User: The target is a homolog of stage 0 sporulation protein A from Eubacteriales, possibly just one domain of it.

Target sequence: MYGLRILLADPDPHSRKNLKGILGRAGHQVFAEAGDGRIAAQLAFNRQPDMVILDVNLPVRDGLEVARVLEEHRVAPVLLLIGGDYWEVLERAKEAGVYGCLVKPVSEATIIPEVEIAWTNFQRIRRLEEENRELRETLETRKLVEKAKGILMEKRGITEGEAYQFMRKLSMDRCTSLGRIAKAVLRGEVM

Starting minibinder: SDEDEDFELFLGLLYAFARRNGVTEEEVRDDPELYDEFFEAARRLFGDDELVRRFRRRLERFFQ

Backbone model:
């Protein structure tokens, strides 16, 4: 039922109309269109599309630079549309980190599978990155709390349990995380 | 104007950059390393150091 919300950026309005029809029949929504790279980037930053399909040859702002920035900041997965000189562009496209490239002219048989696969891979990578971040935060917090407890035990002459309860109470009193309190102890910002 | 439209794009980049780093736009301003990193990204997007310097001055007035 719900398809992807797609930003389609192509300077040729006939190409946009054709692709919009293809994507719509597949259940995706082209909710926004752009004829140049400035508008494409602006819409991507501000409207948070699920995917950006982007002609490499956009006027005003270079399509490859827009793609690179969107990928670098994890705004949305990018599929590039490339013309006949694709061999020269392909290396730059790989460096931009896009999720796929399609050589014009584009058919339903080529674009729809690419869209579906790119989305699936993007979601998988996002989930893995989120899980990795959460695991790293958990480990870092545990390390910081242990170090901070040691400092409090030495400075205040208290037990480990008392140091922990001191930090926990301060966390509650300041409405902040135990990890932030541990960092403050380590920086000497807590008596 | 074209420069005003580019400034809105510059602000959109700041928003995306802040989200990527898990911080607010104000926190980017207040962290010198993040601030410098943001301007490197802006220079890559616009390809015009003088334009980005003008945008930096506009942004700093905006934060006041």
């Amino acid at each position: 039922m719900y398809g992807l919300r797609i930003l389609l950026a192509d300077p040729d309005p006939h190409s946009r109309k054709n692709l919009k029809g293809i994507l719509g029949r597949a259940g995706h929504q082209v909710f926004a269109e752009a004829g140049d790279g400035r508008i494409a980037a602006q819409l991507a930053f501000n409207r948070q599309p699920d995917m950006v399909i982007l002609d490499v040859n956009l006027p005003v702002r270079d399509g490859l630079e827009v793609a690179r920035v969107l990928e670098e900041h994890r705004v949305a997965p990018v599929l590039l549309l490339i013309g006949g000189d694709y061999w020269e562009v392909l290396e730059r496209a790989k460096e931009a980190g896009v999720y796929g490239c399609l050589v014009k002219p584009v058919s339903e048989a080529t674009i729809i599978p690419e869209v579906e696969i790119a989305w699936t891979n993007f979601q998988r990578i996002r989930r893995l990155e989120e899980e990795n971040r959460e695991l790293r935060e958990t480990l870092e917090t545990r390390k910081l709390v242990e170090k901070a407890k040691g400092i409090l035990m030495e400075k205040r002459g208290i037990t480990e349990g008392e140091a922990y309860q001191f930090m926990r109470k301060l966390s509650m009193d300041r409405c902040t995380s135990l990890g932030r309190i541990a960092k403050a102890v380590l920086r000497g910002e807590v008596m | 104007s074209d420069e005003d439209e580019d400034f809105e794009l510059f602000l959109g980049l700041l928003y995306a950059f802040a989200r990527r780093n898990g911080v607010t736009e104000e926190e980017v301003r207040d962290d010198p390393e993040l601030y410098d990193e943001f301007f490197e990204a802006a220079r890559r997007l616009f390809g015009d150091d003088e334009l980005v310097r003008r945008f930096r001055r506009r942004l700093e007035r905006f934060f006041q």

Where is the binding site?

Model: It spans the target's helical residues R38, A41, Q42, F45, E65, V69, E72 and H73, with Q48, R61 and R74 in loops. The binder faces it with helices 1 and 3. All structures and binding outcomes here come from a prediction model, not from measurement.

User: Binder L9, in helix 1, rests against the target's R38, A41, Q42 and F45. What does L9→Y do?

Model: Predicted affinity decreases sharply, and the mutant cannot be placed reliably on the target. The space probably fits leucine closely, leaving little room for a ring and its hydroxyl.

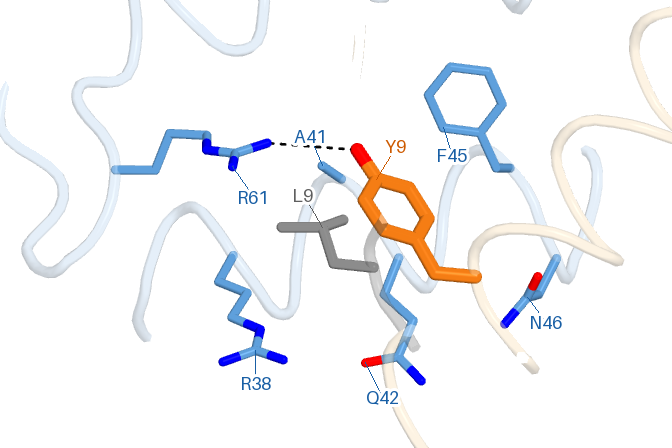
L9→Y beside target R38, A41, Q42 and F45, with the old side chain gray, the new one orange and target residues blue. These views use one predicted model apiece and draw its polar contacts as dashes; some don't hold up in repeat predictions, and the text doesn't count them.

User: One turn along, binder L13 touches target F45. How about L13→R?

Model: Computed binding goes down a long way, with no dependable binding position. A long, charged side chain is likely a poor substitute for leucine against that nonpolar ring.

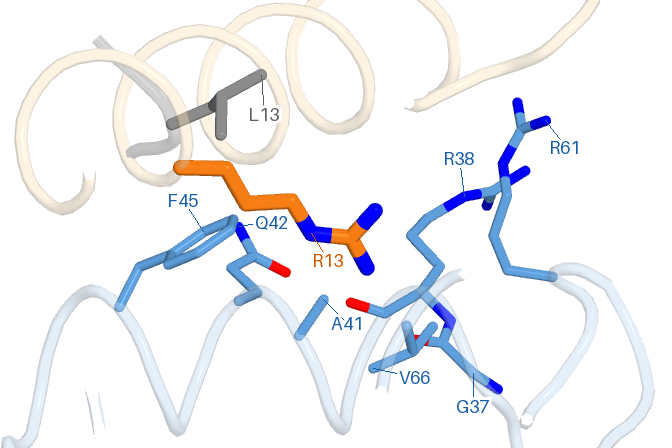
L13→R, laid onto the earlier design's pose, near target A41, F45, R61 and V66.

User: Binder E8, also in helix 1, hydrogen-bonds to target Q42. What happens with E8→S?

Model: Predicted affinity decreases, and the mutant's placement is uncertain. Serine may be too short to reach Q42, and it favors a helix less than glutamate does.

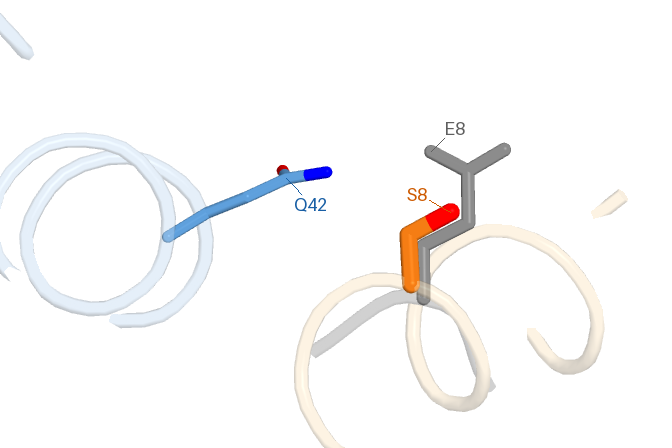
E8→S with target Q42.

User: In helix 3, binder R44 forms a salt bridge with target E72 and lies against the like-charged R68. And R44→Y?

Model: Computed binding goes down, and no trustworthy arrangement emerges. Tyrosine removes the repulsion from R68 but cannot form the salt bridge, which may matter more.

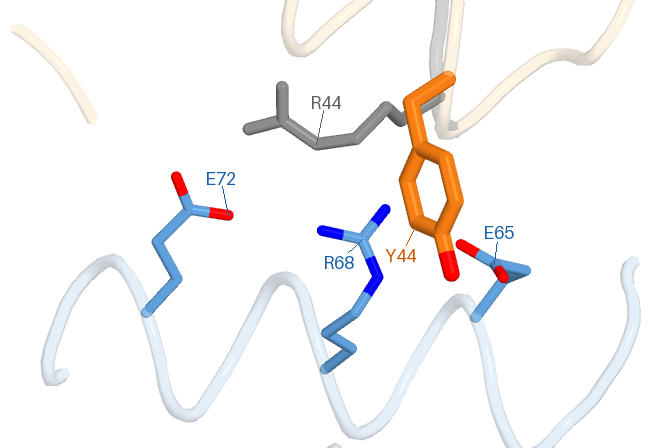
R44→Y, laid onto the earlier design's pose, near target E65, R68 and E72.

User: Back to binder E8 and its hydrogen bond with target Q42: what about E8→N?

Model: Predicted affinity is essentially unchanged, so the start remains the best design so far. Asparagine only grazes Q42, while binder L45 gains a backbone hydrogen bond to target R61. The Q42 bond thus looks dispensable, and neither its loss nor helix preference readily explains serine's result.

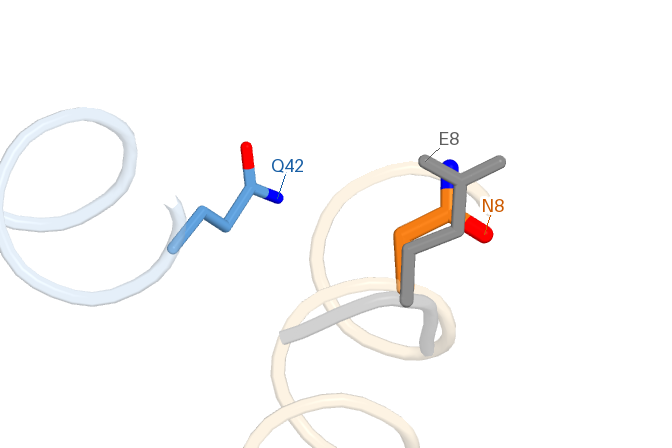
E8→N with target Q42.

User: Binder F46, in helix 3, leans on target R61 and hydrogen-bonds to it through the backbone. How does F46→I fare?

Model: Computed binding goes down, leaving the binder's position in doubt. A flat ring can lie along an arginine, which branched isoleucine probably does less well.

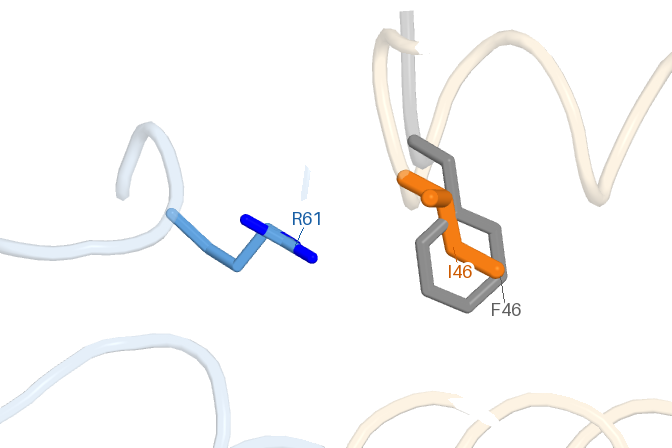
F46→I with target R61.

User: Next door, binder L45 contacts target V69. What comes of L45→F?

Model: There is a large increase in predicted affinity, making this the best design so far. The binder's new F45 keeps the V69 contact, lies against target R61 and makes a backbone hydrogen bond to it, although binder D6 loses its salt bridge with R61. The broader ring seems to span the gap between valine and arginine. Later mutants carry this swap.

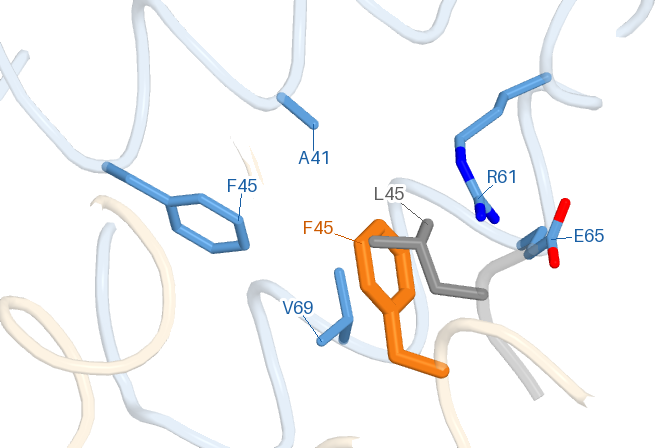
L45→F among target A41, F45, R61, E65 and V69.

User: Binder F17, in helix 1, sits against target H73. What does F17→V do?

Model: Computed binding goes down steeply. Valine hardly reaches H73. Binder Y15 also loses its hydrogen bond to target Q48, while binder R19 gains one to the backbone of target F45. Losing the contact between the two rings is the likely cause.

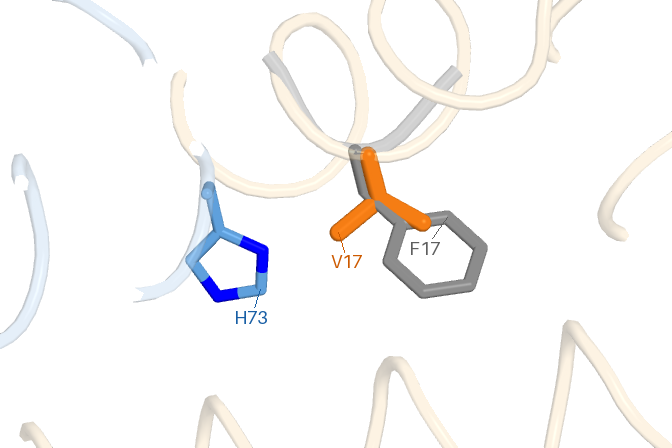
F17→V with target H73.

User: Binder F39, in helix 3, has no lasting contact with the target. What about F39→M?

Model: Predicted affinity holds about level, and the swap is not kept. Methionine makes no lasting contact either, so one hydrophobic side chain apparently stands in for another here.

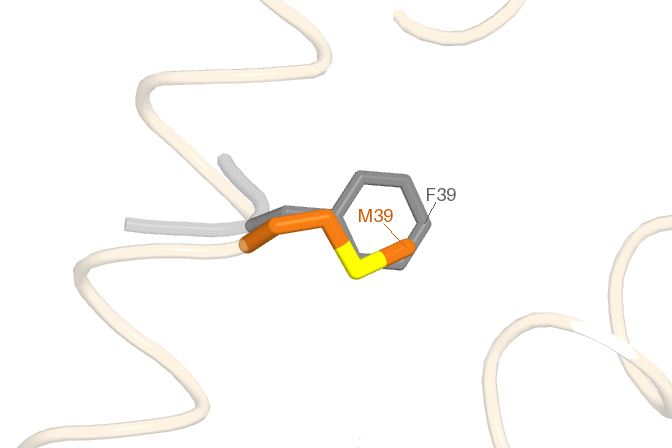
F39→M, with no target residue close enough to draw.

User: In the best design so far, binder E8 only brushes target Q42. And E8→H?

Model: Computed binding goes down. Histidine brushes Q42 just as lightly, so the contacts do not explain the drop.

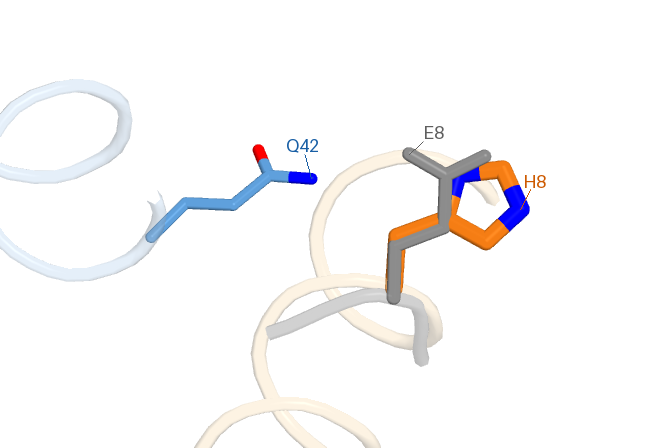
E8→H with target Q42.

User: Binder Y15, in helix 1, hydrogen-bonds to target Q48. What happens with Y15→A?

Model: Predicted affinity increases, and this mutant becomes the best design so far, now carrying both swaps. Alanine has no steady target contact, but binder R19 gains a hydrogen bond to the backbone of target F45. Removing the bulky ring may let R19 settle there, and alanine suits a helix. That bond also appears with F17→V, however, so it is no guarantee of a gain.

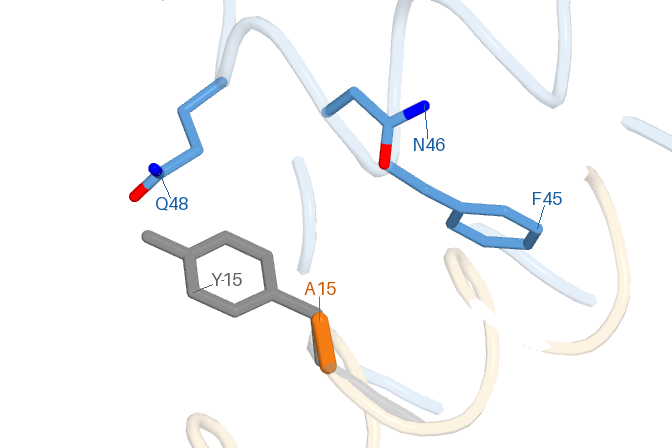
Y15→A near target F45, N46 and Q48.

User: Binder F63, in helix 4, makes no steady contact with the target. How about F63→L?

Model: Computed binding stays about the same, so F63 is retained. Leucine also stays clear of the target, which probably explains the indifference.

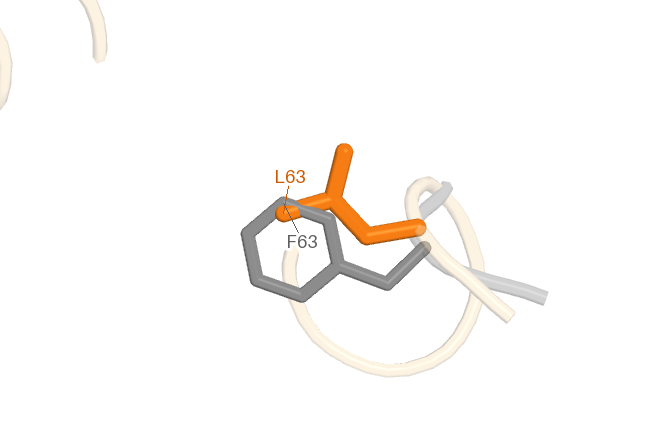
F63→L, with no target residue close enough to draw.

User: Binder F17 still rests on target H73. What does F17→V do now that A15 is present?

Model: Again, predicted affinity decreases greatly. Valine scarcely meets H73. Binder R20 loses its salt bridge with target E129 and moves away from the like-charged R74, gaining a hydrogen bond to the backbone of target E72. The lost H73 contact is common to both mutants, which strengthens the case for a large ring here.

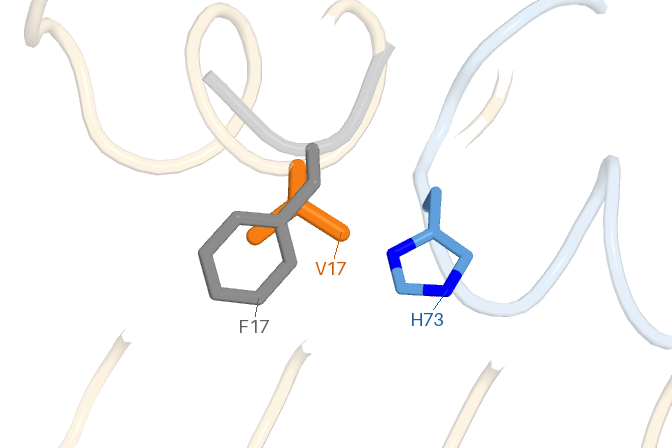
F17→V in the A15 design, with target H73.

User: Binder L9 now nestles against target A41, Q42 and F45. What about L9→S?

Model: Computed binding goes down heavily, and the model finds no convincing placement. Small, polar serine presumably leaves the patch uncovered. Together with tyrosine's result, this suggests a need for a medium-sized nonpolar side chain.

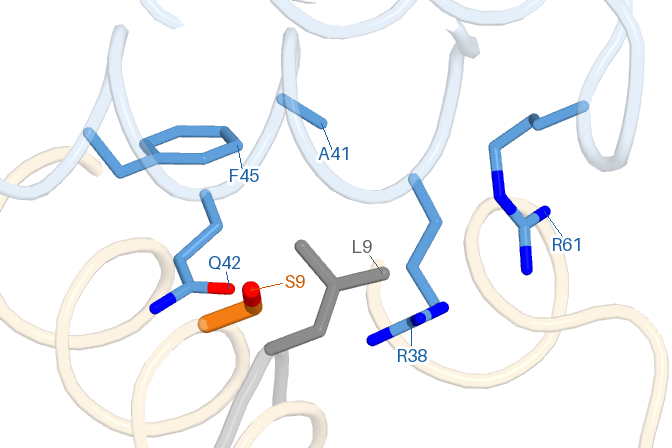
L9→S among target R38, A41, Q42, F45 and R61.

User: Binder L13 still touches target F45. How does L13→F fare?

Model: The decrease in predicted affinity is large, with no reliable docking position. Phenylalanine is nonpolar, so charge cannot be the common problem at this position. Both it and arginine are bigger than leucine, which points to limited room.

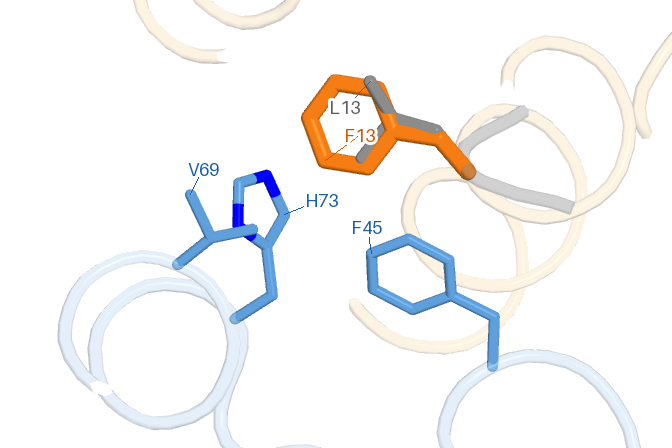
L13→F near target F45, V69 and H73.

User: Which design comes out best overall?

Model: The one carrying L45→F and Y15→A. Its predicted affinity is far higher than the start's, and its interface is modelled with confidence.

Final sequence: SDEDEDFELFLGLLAAFARRNGVTEEEVRDDPELYDEFFEAARRFFGDDELVRRFRRRLERFFQ

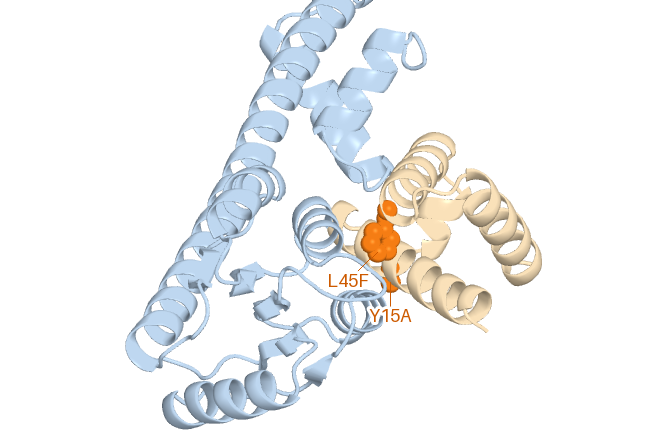
The final complex, with the target pale blue, the binder pale orange and the side chains that differ from the start as orange spheres.

User: What does this target want from a binder?

Model: The predictions favor a closely fitted hydrophobic center. In helix 1, that means leucines at binder positions 9 and 13 against target F45, and phenylalanine at 17 against target H73. In helix 3, they favor phenylalanine at binder position 45, bridging target R61 and V69, another at 46, and arginine at 44 to pair with target E72.

Around this center, binder D2, E5 and D6 form salt bridges with target R38, and binder R20 with target E129, though no swap tests them directly. Alanine is preferred to tyrosine at binder position 15, while 39 and 63 tolerate the hydrophobic replacements tried.

The predictions argue against larger side chains at binder positions 9 and 13, serine at 9, serine or histidine at 8, tyrosine at 44, and trading the rings at 17 or 46 for smaller, branched side chains.